User: The target is Immunity protein 50 from Hyphomicrobiales.

Target sequence: MVWSMDEILQIRVRAQQELAASLADIPGGRDVLDWFDGPPEFGDAEIVSLHLDRRGPITLRIALDHCGKSAIFVFDLAAWIDTDLRGFSHQNVISGLTLRRAEEREVQPWELGVGCRPGEWTIELGPCFGAYGTIRADIARIVIEQVPDA

Starting minibinder sequence: SEEADELFREMTSVHLERVRKRAPDDPDPKGRLLALMREIVEELGELDPKVAKVAEGYVEASEATDDVAEQLDNLEVILFLYYKYAFEKLR

Reply: All structures and outcomes here are computed by a structural model, so they are plausible predictions that no measurement has verified.

User: What does E39→Y, in the binder's second helix, do?

Reply: Predicted binding is much weaker. E39 lies against the target's Y132 and hydrogen-bonds to it, whereas with tyrosine the model cannot place the binder reliably. A bulky ring may not fit beside Y132, although there are no dependable new contacts to confirm that.

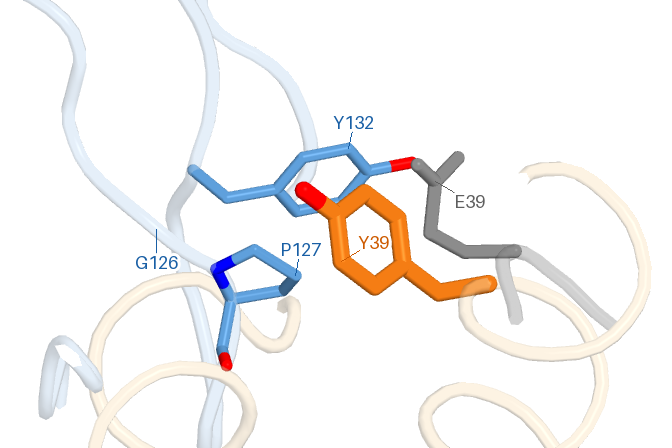
E39→Y overlaid on the parent's pose near target G126, P127 and Y132, with the old side chain gray, the new one orange and target residues blue. Each close-up shows one of several predicted models, with close polar atoms joined by dashes; the text goes by what most predictions agree on, which may be fewer bonds.

User: What about R32→Y, earlier in that helix?

Reply: It ranks far worse. R32 hydrogen-bonds to the target's S89 and the backbone of Q91 while resting against F129. The tyrosine design has no trustworthy binding position, perhaps because a rigid ring cannot follow the path of a long, flexible side chain to those polar partners.

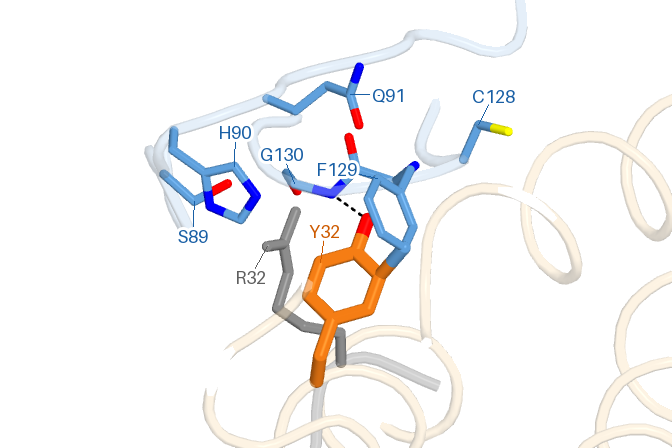
R32→Y beside target S89, H90, Q91 and F129.

User: And A23→G in the first helix?

Reply: This is predicted to diminish binding sharply. The methyl group of A23 touches the target's F129, and without it the modelled complex becomes uncertain. Glycine removes a hydrophobic contact and tends to loosen helices, and either effect could be responsible.

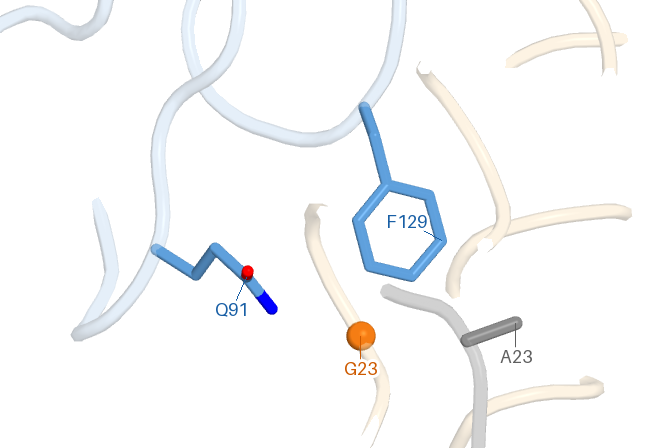
A23→G overlaid on the parent's pose near target Q91 and F129.

User: How does E39→A fare?

Reply: Predicted affinity is higher, and this design becomes the parent sequence. Alanine gives up the hydrogen bond to the target's Y132 but still touches the ring, and now meets P127 too. Elsewhere, binder M11 reaches target R12, H15 hydrogen-bonds to the backbone of P127, and E42 forms a salt bridge with R86, while V19 loses touch with F129. Given the tyrosine result, I infer that a small side chain here lets the helix settle against the target.

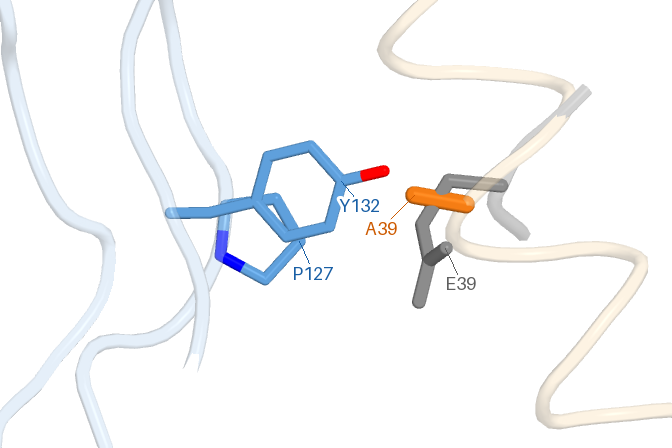
E39→A beside target P127 and Y132.

User: With A39 in place, what happens with E88→D in the fourth helix?

Reply: The design ranks worse. Like glutamate, the shorter aspartate touches the target's M1, and it adds a hydrogen bond to W3, while binder V19 regains F129. These contacts do not explain the decline. Aspartate is less favorable in helices, which might contribute.

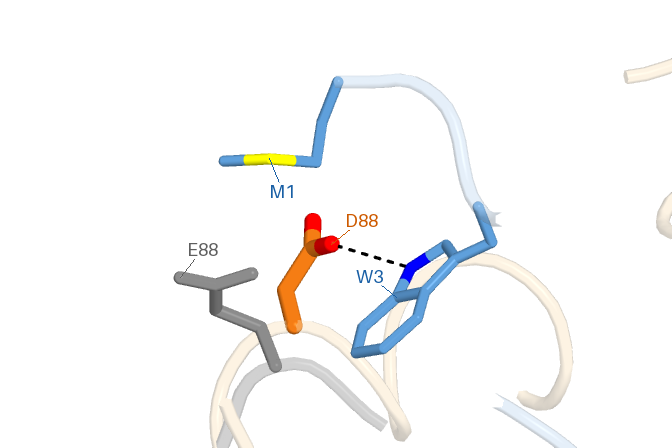
E88→D beside target M1 and W3.

User: What does R32→Y do in this parent sequence?

Reply: It is again predicted to be strongly deleterious. Here arginine hydrogen-bonds to the target's S89 and leans on F129, and tyrosine once more leaves the binder's placement unresolved. Having alanine at position 39 does not rescue it, which suggests a problem local to position 32.

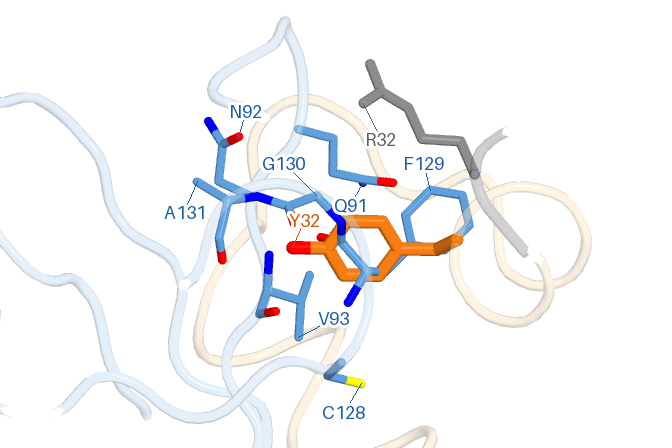
R32→Y overlaid on the parent's pose near target Q91, V93, C128 and F129.

User: How about K84→R in the fourth helix?

Reply: The substitution is predicted to be neutral, so K84 stays. Both residues hydrogen-bond to the target's W3 through their own backbone, which may be why exchanging one long, positive side chain for another matters little. Binder V19 picks up target F129, while M11 loses R12.

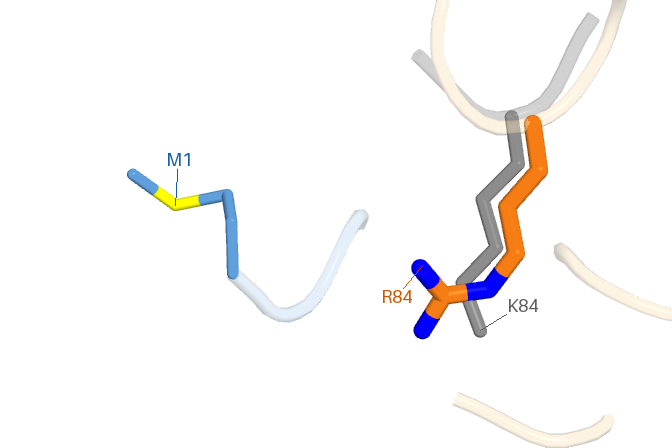
K84→R near target M1.

User: And R32→K?

Reply: This one is predicted to boost binding, and it joins A39 in the parent sequence. Lysine keeps the hydrogen bond to the target's S89 and the contact with F129, and restores the bond to the Q91 backbone that arginine made in the starting design. Binder V19 and L33 also close in on F129, though H15 loses its bond to the P127 backbone. Lysine has the charge and flexibility that tyrosine lacks, and its tip is smaller than arginine's, which probably lets its neighbors fit around F129.

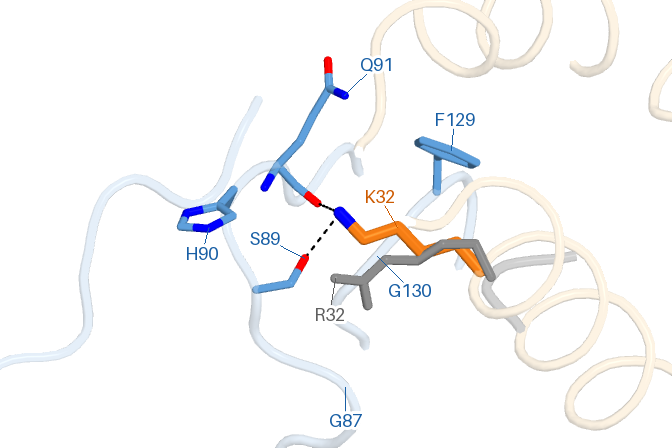
R32→K beside target S89, Q91, F129 and G130.

User: What comes of D26→N, in the loop after the first helix?

Reply: Predicted affinity is far lower. D26 sits against the target's F129, and the asparagine design yields no reliable complex. Since the two side chains are almost the same size, the negative charge probably matters, possibly by holding the binder's loop in shape.

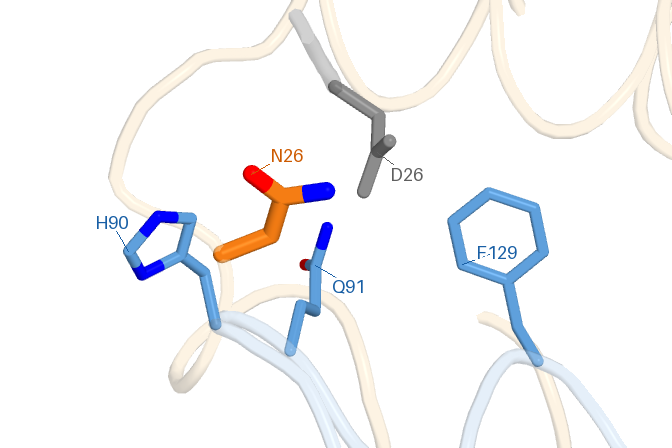
D26→N overlaid on the parent's pose near target H90, Q91 and F129.

User: What if M11→Y and A23→Y are made together in the first helix?

Reply: The pair ranks much worse. In the parent sequence, M11 touches the target's R12 and A23 touches F129, but with both tyrosines the model finds no convincing arrangement. Crowding near F129 is plausible, since a large ring replaces a methyl group, but neither substitution can be blamed individually.

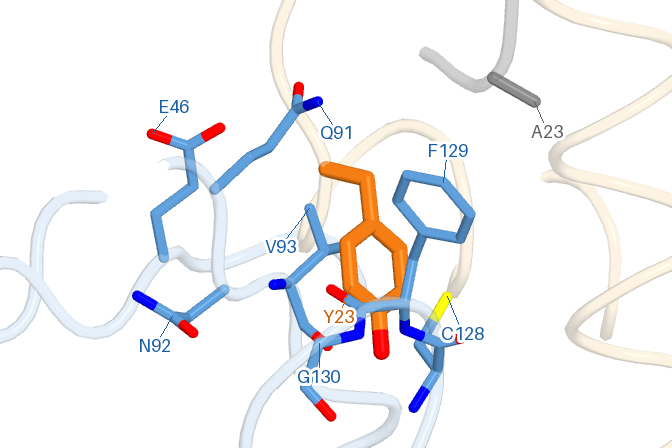
A23→Y overlaid on the parent's pose near target E46, Q91, V93 and F129.

User: What is the effect of E3→A, near the binder's N-terminus?

Reply: Predicted binding is about the same, and E3 is retained. Alanine touches the target's M5 just as glutamate does. Methionine is nonpolar, so this contact probably has little use for the carboxylate.

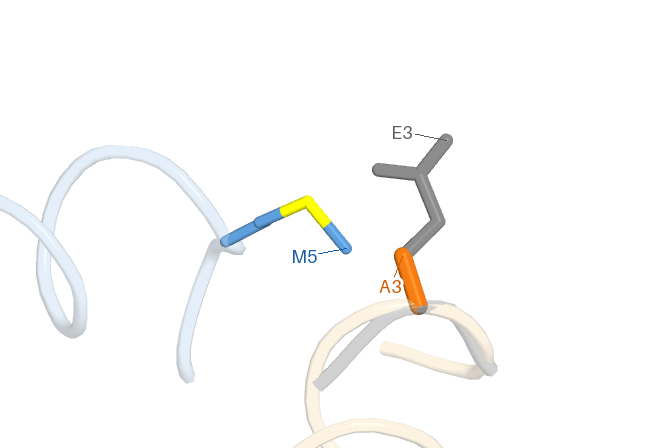
E3→A beside target M5.

User: And R22→N, late in the first helix?

Reply: Predicted binding is far weaker. R22 forms a salt bridge with the target's D44 and lies along Q91, V93 and F129, whereas the short, neutral asparagine keeps only F129. Binder H15 regains its bond to the P127 backbone and K32 reaches G130, but these apparently cannot make up for arginine's charge and reach.

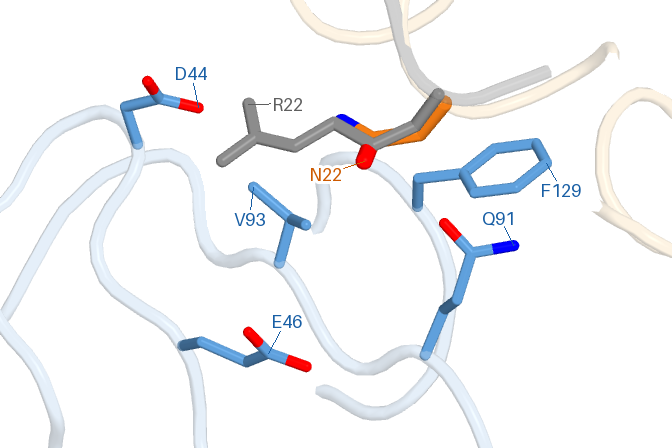
R22→N among target D44, E46, Q91, V93 and F129.

User: How does R18→H in the first helix do together with L90→A in the fourth?

Reply: The ranking is essentially unchanged, and neither is carried forward. R18 covers the target's G43, D44 and C128, while histidine reaches only D44. A90 preserves leucine's contact with target I11 and its backbone hydrogen bond to R14. Both positions seem to tolerate smaller residues, though opposing effects could be cancelling.

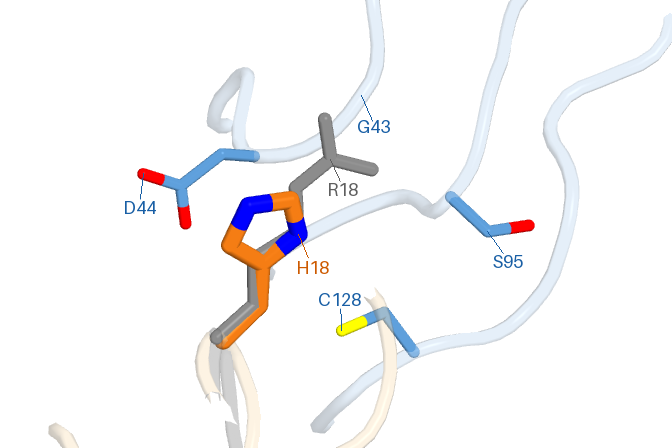
R18→H near target G43, D44, S95 and C128.

User: What about R18→Y combined with P29→A in the second helix?

Reply: Together they are predicted to be beneficial, and both enter the parent sequence. Y18 covers the target's G43, D44 and C128 as arginine does, and A29 just grazes F129, where proline has no lasting contact. Binder D26 gains a hydrogen bond to target H90, K32 meets G130 and R91 meets M1, while L7 leaves M5. A flat ring may suit the surface at G43, and removing proline may let the nearby loop adjust, but the credit cannot be divided between them.

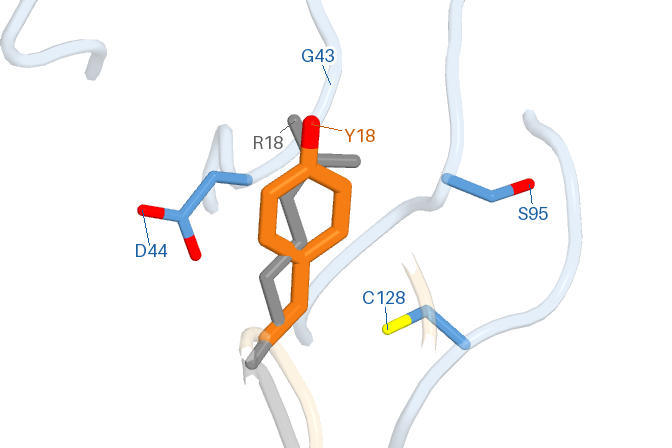
R18→Y near target G43, D44, S95 and C128.

User: What does P27→M do in the loop between the first two helices?

Reply: It ranks far worse. P27 only brushes the target's H90, and methionine makes no persistent contact. However, neighboring D26 loses a hydrogen bond to target Q91, and binder A4 and M11 lose W3 and R12 respectively, although L7 regains M5. Proline's rigidity probably matters more than its own contact, by shaping the loop that presents D26.

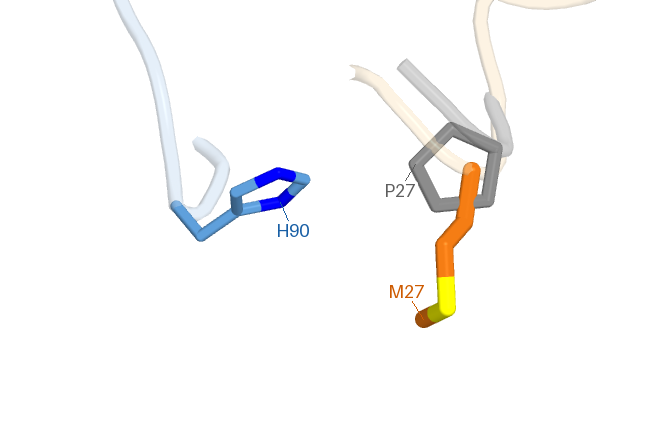
P27→M near target H90.

User: And E43→K in the second helix?

Reply: Predicted affinity drops substantially. Neither residue holds a contact with the target, yet the binder shifts position: K32 loses target G130, and E88 loses its hydrogen bond and close contact with W3. The charge reversal may disturb the binder's own helices or its longer-range attraction to the target, but the contacts do not establish the cause.

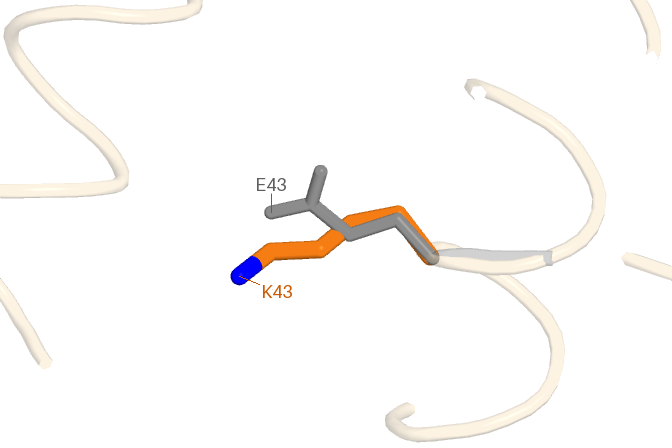
E43→K with the parent overlaid on the new pose, and no target residue close enough to draw.

User: How does E17→G in the first helix turn out?

Reply: Predicted binding hardly changes, so the parent sequence keeps E17. Neither glutamate nor glycine engages the target here, and the helix appears to tolerate the extra flexibility.

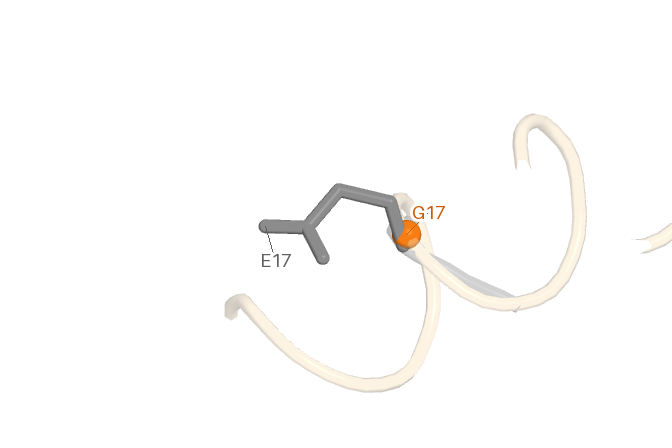
E17→G, with no target residue close enough to draw.

User: Which design is best overall?

Reply: The one carrying R18→Y, P29→A, R32→K and E39→A. It ranks far better than the starting design, and its interface is predicted with confidence.

Final sequence: SEEADELFREMTSVHLEYVRKRAPDDPDAKGKLLALMRAIVEELGELDPKVAKVAEGYVEASEATDDVAEQLDNLEVILFLYYKYAFEKLR

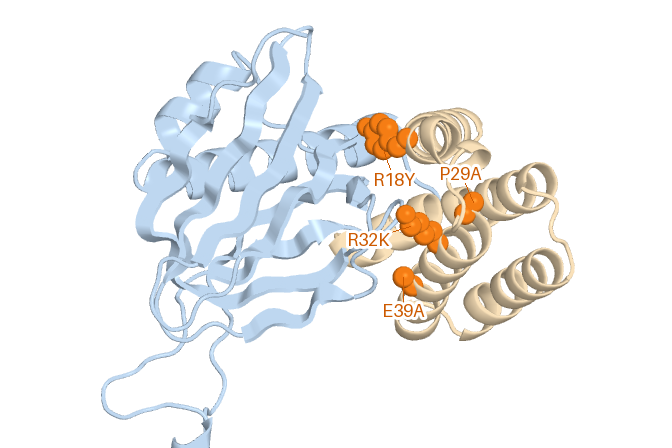
The whole final complex, with the target pale blue, the binder pale orange and the side chains that differ from the start as orange spheres.

User: What does this target want from a binder?

Reply: The predictions favor a close fit around the target's P127, C128 and F129 loop. Binder V19, A23, L33 and L36 supply nonpolar surface there, H15 hydrogen-bonds to the P127 backbone, and a small alanine at 39 fits against P127 and Y132. Tyrosine at 18 covers target G43, D44 and C128, though its support comes only in combination with A29.

Around that patch, they favor specific charged side chains: a long arginine at 22 reaching target D44 alongside K21, a flexible lysine at 32 for S89 and the Q91 backbone, and aspartate at 26 for H90 and Q91, with P27 beside it.

A second patch sets binder A4, L7, F8, M11 and F87 against the target's N-terminal region, including W3, I8, I11 and R12. These largely untested contacts are mostly hydrophobic, and nearby glutamate is preferred to aspartate at 88. Binder positions 3, 17 and 84 accept the substitutions tried.

The predictions argue against tyrosine at 32 or 39, glycine at 23, paired tyrosines at 11 and 23, and asparagine at 22 or 26. They also disfavor methionine at 27 and lysine at 43, even though those positions have little or no direct contact with the target.